Student: The target is a DUF4440 domain-containing protein from Cytophagales.

Target sequence: MPTTATSIRDEIRRANDTFEASFARGDSAAIARLYTDGGVVLPTGMEPIQGTAGIQAFWQGAMEMGIKQVKLKTREVEELEDTAIELGNYTLFAGNGQQIDQGKYMVVWKEQGGHWKLHQDIWNTNIPAAS

Starting nanobody sequence: QVQLAETGGGLVQPGGARTLSCAASESLSLIFKMGWYRQAPGKPRELVAEINRYGRTNYGDSLKGRFTISRDNAANTVNLQMNNLAPEDTALYYCNALKELFGLKKDYWGQGTQVTVSS

The predicted pose of the binder on its target:
Amino acid sequence: MPTTATSIRDEIRRANDTFEASFARGDSAAIARLYTDGGVVLPTGMEPIQGTAGIQAFWQGAMEMGIKQVKLKTREVEELEDTAIELGNYTLFAGNGQQIDQGKYMVVWKEQGGHWKLHQDIWNTNIPAAS
Amino acid sequence: QVQLAETGGGLVQPGGARTLSCAASESLSLIFKMGWYRQAPGKPRELVAEINRYGRTNYGDSLKGRFTISRDNAANTVNLQMNNLAPEDTALYYCNALKELFGLKKDYWGQGTQVTVSS
Repeated sequence: MPTTATSIRDEIRRANDTFEASFARGDSAAIARLYTDGGVVLPTGMEPIQGTAGIQAFWQGAMEMGIKQVKLKTREVEELEDTAIELGNYTLFAGNGQQIDQGKYMVVWKEQGGHWKLHQDIWNTNIPAAS
Repeated sequence: QVQLAETGGGLVQPGGARTLSCAASESLSLIFKMGWYRQAPGKPRELVAEINRYGRTNYGDSLKGRFTISRDNAANTVNLQMNNLAPEDTALYYCNALKELFGLKKDYWGQGTQVTVSS
């Protein structure tokens, strides 16, 4: 008889589904709420961006640059008490469905208020820099 | 959308000084590089000065250290100090911001502010 419980992997998939859906509808506030209160994003070529307002502004800016859809694929999750580490791949699309970027990410997840939230979020592209 | 507002233009005597300021609608930390360009009548637009988010600067060849670009992250502005102005510096000065994210690049331009050096 299988025993079923909500796993960290299930919680992460739900949050990533929400991230993808929120991005597709242009809702940067919803994306920012997926992060912890002290959450941080670590974009290539920028200083770290910390906190809900900064994270919302960052993702809003990405949408305004022409990114209309994000696809997130979890590869690995390691759970360590109140912390989880996710390794995954991302793909970004323009409004016409053209792929803009493809890369990998690592997210440190923290449990906050009974929910797993993004705490530290870093990524980099698989696309070689132009020479 | 980044909106840029230039201030500080106007009439100035030869040998005089003037500071141009460009206020950005977004945090400078979200902008890869900001700069000033100028265009005199009948001439192409040319780089005056630029500064990236790490503080690295570049200047146009003709400016010989008379101009200094700086950034003020707290005020969310990029400033151009112009010294020893000459009639040749008369031009429409434009603020520019370059955003670069996920391999995408986008330039934003202000409306320009006129600097006129009396002859």

Tutor: Every structure and outcome here comes from computer prediction, with no binding measured.

Student: Numbering sequentially along each chain, the first trial swaps the binder's arginine 53 to phenylalanine in CDR2 and leucine 101 to phenylalanine in CDR3. What happens?

Tutor: The pair ranks far higher and becomes the running best. Phe53 trades arginine's hydrogen bond to the backbone of target Gly45 for packing against that glycine, and still touches target Met46. Phe101 keeps leucine's contacts with Phe58, Ala62 and Met65 on the target's helix and adds Met46 and Gly61. Broad rings plausibly suit these nonpolar surfaces, though this trial cannot divide the credit.

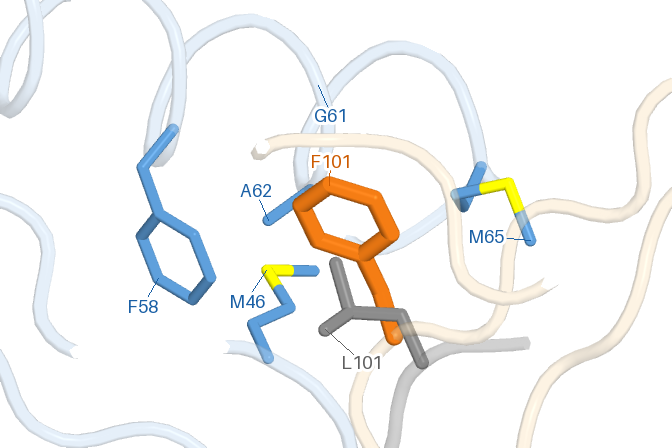
Leucine 101 to phenylalanine, with the old side chain gray, the new one orange, and target Met46, Phe58, Gly61, Ala62 and Met65 blue. Here and below, any dashes link polar atoms that lie close in one sampled model; the discussion ignores those that don't recur across predictions.

Student: What about phenylalanine 53 to serine, with lysine 105 to tyrosine in CDR3?

Tutor: That is predicted to impair binding greatly, so neither is kept. Ser53 hydrogen-bonds to the backbone of target Gly45 but gives up the ring's packing there and on Met46. Position 105 only grazes target Met65 either way, which makes serine the likelier cause.

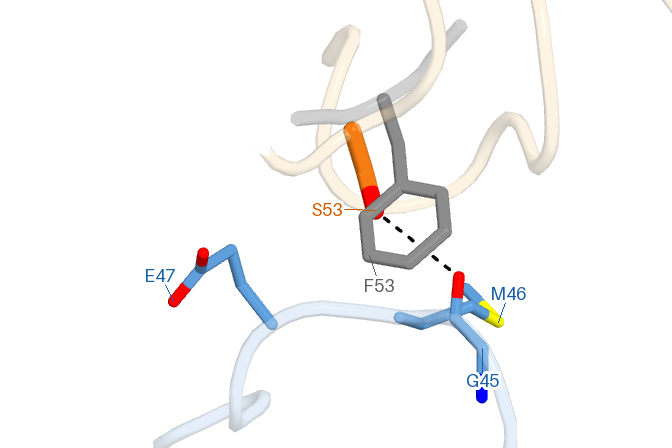
Phenylalanine 53 to serine, near target Gly45, Met46 and Glu47.

Student: And glycine 103 to glutamine, in CDR3?

Tutor: It ranks higher and joins the running best. Glycine made no steady contact, whereas Gln103 lies against the target's strand residues Asp101 and Thr125 and loop residue Ile127. Binder Phe102 also gains target Tyr90. A long, neutral, polar side chain seems a good match for this partly polar patch.

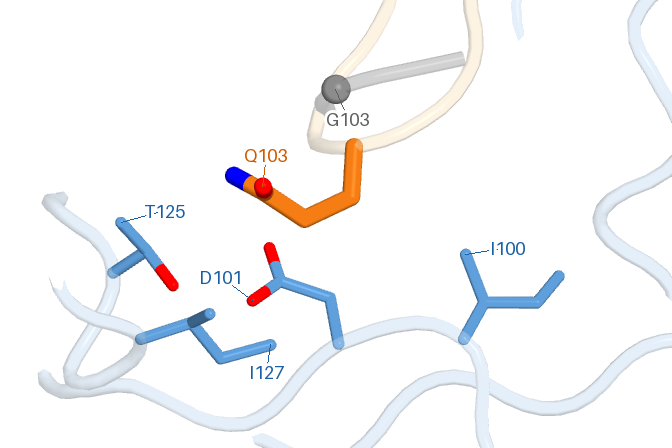
Glycine 103 to glutamine, near target Ile100, Asp101, Thr125 and Ile127.

Student: How do phenylalanine 102 to glutamine, lysine 105 to methionine and lysine 106 to methionine fare, all in CDR3?

Tutor: They rank far lower and are dropped. The complex cannot be placed reliably, so there are no new contacts to read. Phe102 had filled a pocket of target Phe58, Trp59, Ile67, Tyr90, Leu92 and Trp123, while Lys106 rested on target Met65. Making that pocket's occupant polar is my main suspect, but three residues change together.

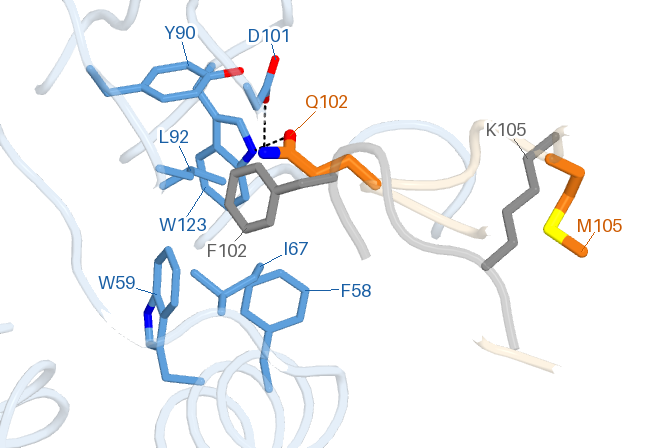
Phenylalanine 102 to glutamine and lysine 105 to methionine, with target Phe58, Trp59, Ile67, Tyr90, Leu92 and Trp123.

Student: Take serine 29 to methionine in CDR1, tyrosine 54 to serine in CDR2, and lysine 105 to arginine.

Tutor: Together they are predicted to improve binding, and all three enter the running best. Met29 brushes the target loop from Met46 to Ile49, a little more of it than serine did. Positions 54 and 105 still just skim target Glu47 and Met65, respectively. Such faint contacts neither explain the gain nor single out a swap.

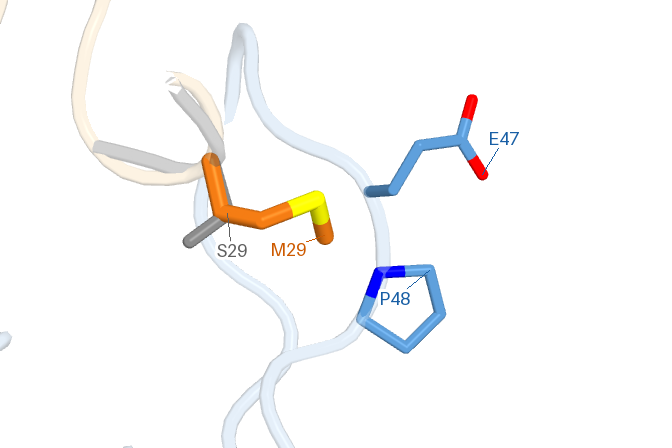
Serine 29 to methionine, near target Glu47 and Pro48.

Student: What does phenylalanine 102 to tyrosine do?

Tutor: It ranks far lower, so phenylalanine stays. Tyr102 hydrogen-bonds to target Trp123 and touches Asp101 and Thr125, but loses the target's Phe58, Trp59, Ile67, Tyr90 and Leu92. Burying a hydroxyl among nonpolar groups is costly, which may be why the ring leaves its seat.

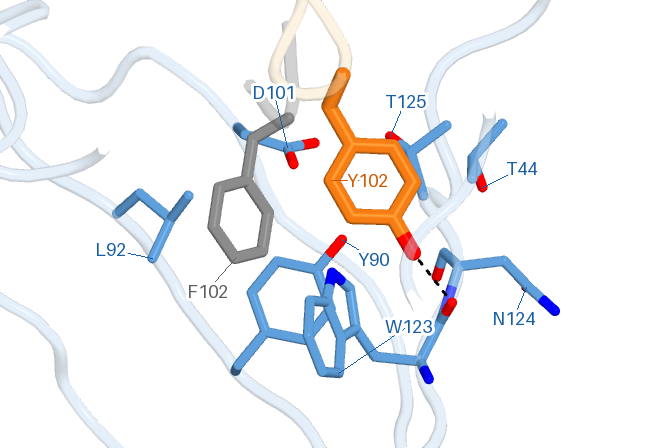
Phenylalanine 102 to tyrosine, with target Tyr90, Leu92, Asp101, Trp123 and Thr125.

Student: And phenylalanine 102 to asparagine?

Tutor: Predicted binding is greatly impaired, and the swap is discarded. Asn102 forms hydrogen bonds with target Tyr90 and Asp101 and touches Thr125, but the ring's nonpolar packing is gone. Binder Phe101 picks up target Trp59 and Ile67 while losing Met46. Neither that shift nor the new bonds appear to compensate.

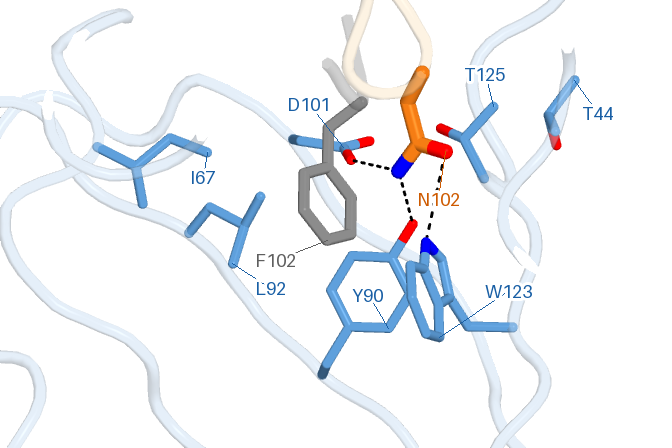
Phenylalanine 102 to asparagine, with target Ile67, Tyr90, Asp101, Trp123 and Thr125.

Student: Suppose we combine phenylalanine 32 to tyrosine in CDR1, phenylalanine 102 to isoleucine and lysine 106 to valine.

Tutor: The combination ranks far lower and is set aside. Tyr32 still meets target Gly45, and Val106 still meets target Met65. Ile102, however, retains only Tyr90 and Asp101 of the ring's target partners. It is probably too short and branched to fill the pocket, though the other swaps could contribute.

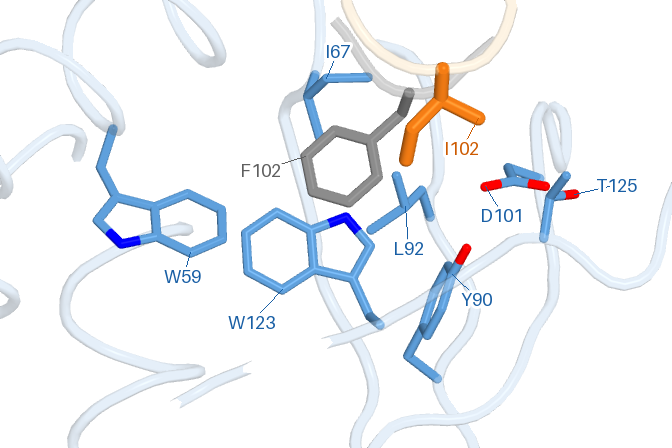
Phenylalanine 102 to isoleucine, with target Trp59, Ile67, Tyr90, Leu92, Asp101 and Trp123.

Student: What if we swap phenylalanine 53 to arginine, the starting residue?

Tutor: That alone is predicted to impair binding greatly, so Phe53 remains. Arg53 recovers its hydrogen bond to the backbone of target Gly45 and touches Met46, but neither it nor binder Phe32 now lies against the glycine. Glycine leaves its backbone exposed, and a flat ring seems to use that surface better. This isolates the value of Phe53, at least in the running best.

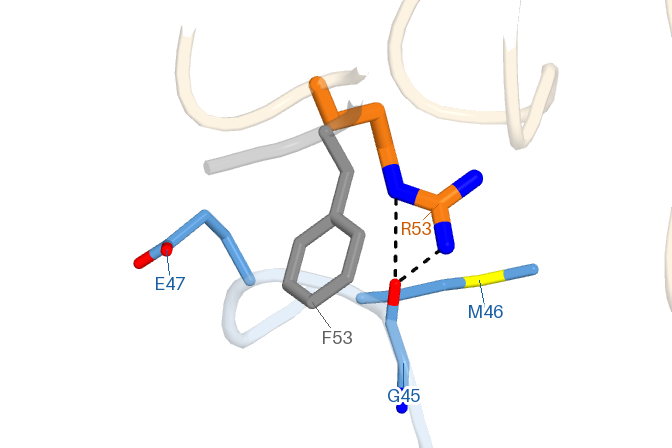
Phenylalanine 53 to arginine, near target Gly45, Met46 and Glu47.

Student: How about phenylalanine 53 to histidine with phenylalanine 101 to isoleucine?

Tutor: These rank far lower, and neither is carried forward. His53 keeps target Gly45 and Met46 and adds a hydrogen bond to the glycine's backbone. Ile101 holds the target's helix but no longer reaches Met46. Shorter reach at 101 or greater polarity at 53 could be responsible.

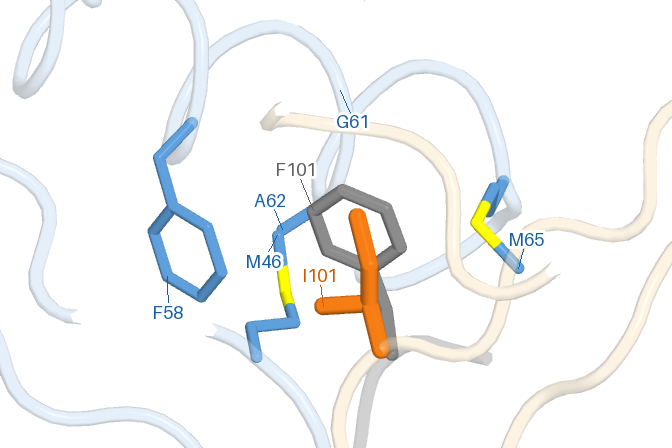
Phenylalanine 101 to isoleucine, with target Met46, Phe58, Gly61, Ala62 and Met65.

Student: And phenylalanine 32 to tyrosine with phenylalanine 53 to arginine?

Tutor: The design ranks far lower, leaving the running best unchanged. Arg53 again trades packing against target Gly45 for a backbone hydrogen bond, and Tyr32 only grazes that glycine, which Phe32 lay against. Arginine alone already causes a large drop, so this says little about tyrosine.

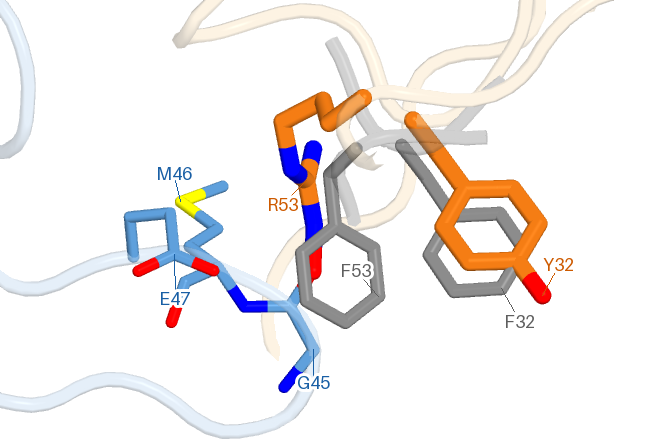
Phenylalanine 53 to arginine and phenylalanine 32 to tyrosine, near target Gly45, Met46 and Glu47.

Student: What comes of phenylalanine 32 to serine with serine 54 to aspartate?

Tutor: Predicted binding is about the same, and the pair is not adopted. Ser32 loses most of the contact with target Gly45, while Asp54, like serine, hardly meets target Glu47. Unless the effects cancel, the ring at 32 is dispensable and the two acids interact too little to matter.

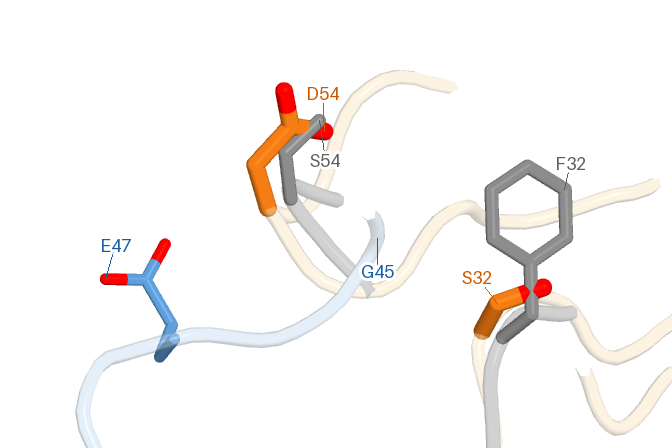
Phenylalanine 32 to serine and serine 54 to aspartate, near target Gly45 and Glu47.

Student: And serine 54 to isoleucine?

Tutor: It ranks about level, so Ser54 stays. Isoleucine also just skims target Glu47, and binder Phe102 loses touch with target Asp101 at no evident cost. Position 54 seems too peripheral for a nonpolar side chain to gain anything.

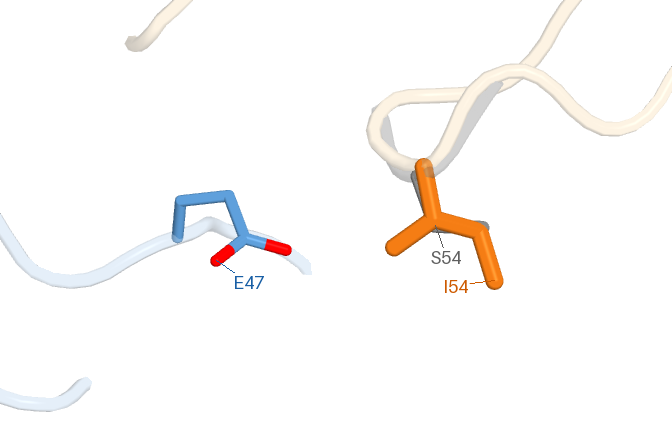
Serine 54 to isoleucine, near target Glu47.

Student: In CDR3, what about lysine 99 to histidine and leucine 104 to arginine?

Tutor: They are predicted to impair binding substantially, and both are dropped. His99 rests on target Met65 as lysine did. Arg104 keeps target Met65 and Ile100 and hydrogen-bonds to the Met65 backbone, but loses Ile67. Binder Gln103 also loses target Ile127. A charge probably suits leucine's greasy site poorly, although histidine may share the blame.

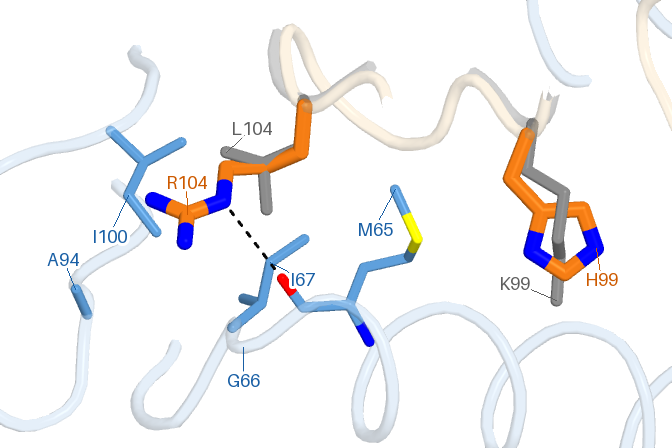
Leucine 104 to arginine and lysine 99 to histidine, with target Met65, Gly66, Ile67 and Ile100.

Student: What happens with phenylalanine 102 to valine?

Tutor: It ranks far lower and is not kept. Of the ring's target partners, Val102 touches only Asp101. Binder Phe101 moves onto target Ile67 and Leu92, giving up Met46 and Gly61. Being nonpolar is apparently insufficient without the size to fill the pocket.

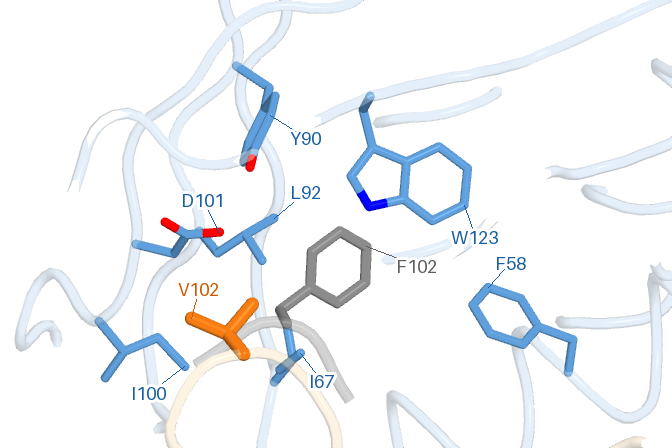
Phenylalanine 102 to valine, with target Phe58, Ile67, Tyr90, Leu92, Asp101 and Trp123.

Student: Consider phenylalanine 101 to isoleucine, phenylalanine 102 to histidine and arginine 105 to glutamate.

Tutor: That set ranks far lower and is discarded. No trustworthy arrangement of the complex emerges, so new contacts are unknown. Replacing the rings that cover the target's helix and fill its pocket is a plausible cause. Arg105 had little contact, but its charge reversal cannot be judged separately.

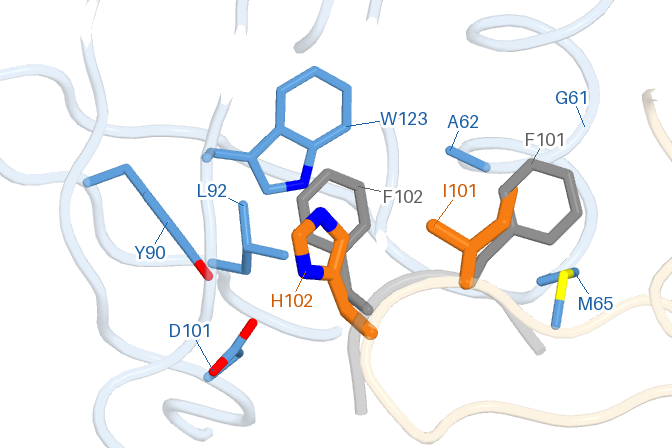
Phenylalanine 102 to histidine and phenylalanine 101 to isoleucine, with target Ala62, Met65, Tyr90, Leu92 and Trp123.

Student: And phenylalanine 53 to histidine by itself?

Tutor: The swap is predicted to impair binding greatly, so Phe53 is retained. Here His53 touches target Met46 but loses Gly45. A smaller, more polar ring seems a poor substitute. Histidine could thus account for the earlier drop with Ile101, leaving isoleucine's own effect unsettled.

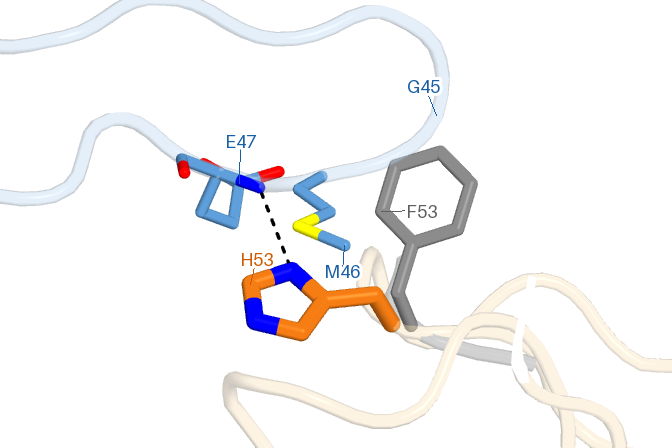
Phenylalanine 53 to histidine, near target Gly45, Met46 and Glu47.

Student: What about phenylalanine 102 to methionine with leucine 104 to methionine?

Tutor: The pair ranks far lower, and the running best stands. Met102 keeps target Trp59, Ile67, Leu92 and Trp123 but loses Phe58, Tyr90 and Asp101. Met104 retains leucine's contacts and adds target Gly66. The likelier problem is that a flexible chain at 102 cannot match a rigid ring among aromatic neighbors, though neither swap is isolated.

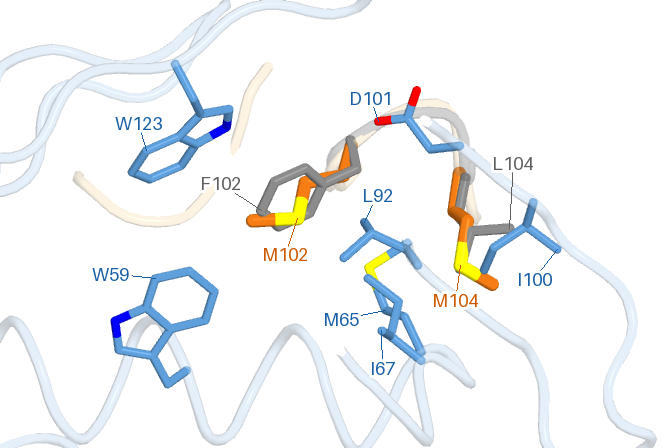
Phenylalanine 102 to methionine and leucine 104 to methionine, with target Trp59, Met65, Ile67, Leu92, Ile100 and Trp123.

Student: Which design is best overall?

Tutor: The one from the fifth trial, carrying Met29, Phe53, Ser54, Phe101, Gln103 and Arg105. It ranks far higher than the start, and its interface is predicted with confidence.

Final sequence: QVQLAETGGGLVQPGGARTLSCAASESLMLIFKMGWYRQAPGKPRELVAEINFSGRTNYGDSLKGRFTISRDNAANTVNLQMNNLAPEDTALYYCNALKEFFQLRKDYWGQGTQVTVSS

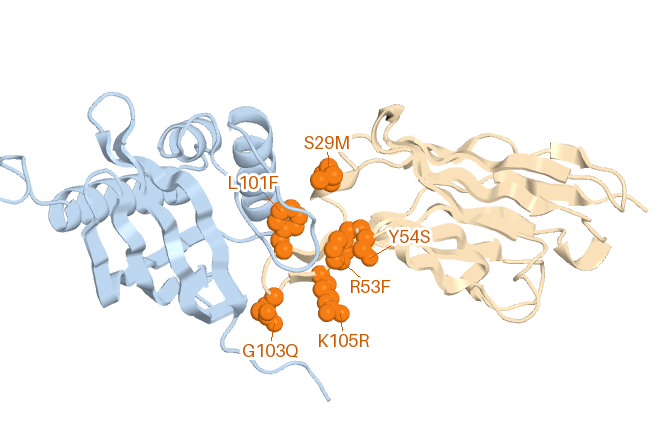
The whole final complex, with the target pale blue, the binder pale orange, and side chains that differ from the start as orange spheres.

Student: So what does this target want from a binder?

Tutor: The predictions favor a nonpolar, aromatic core. Binder Phe102 fills the pocket of target Phe58, Trp59, Ile67, Tyr90, Leu92 and Trp123, and every design replacing it ranks far lower. Binder Phe53 covers target Gly45 and Met46, where arginine and histidine each do much worse.

Around these, they favor binder Gln103 reaching target Asp101, Thr125 and Ile127. Binder Phe101 bridges target Met46 and the helix, and binder Leu104 lies on target Met65, Ile67 and Ile100. Both appear to suit nonpolar side chains, though neither is changed alone. Binder position 54 looks tolerant, and perhaps 32 as well.

Avoid small or polar residues at binder positions 53 and 102, even the added hydroxyl of tyrosine at 102, and be wary of charge at 104. In these predictions, a hydrogen bond gained at the expense of nonpolar packing is a poor trade.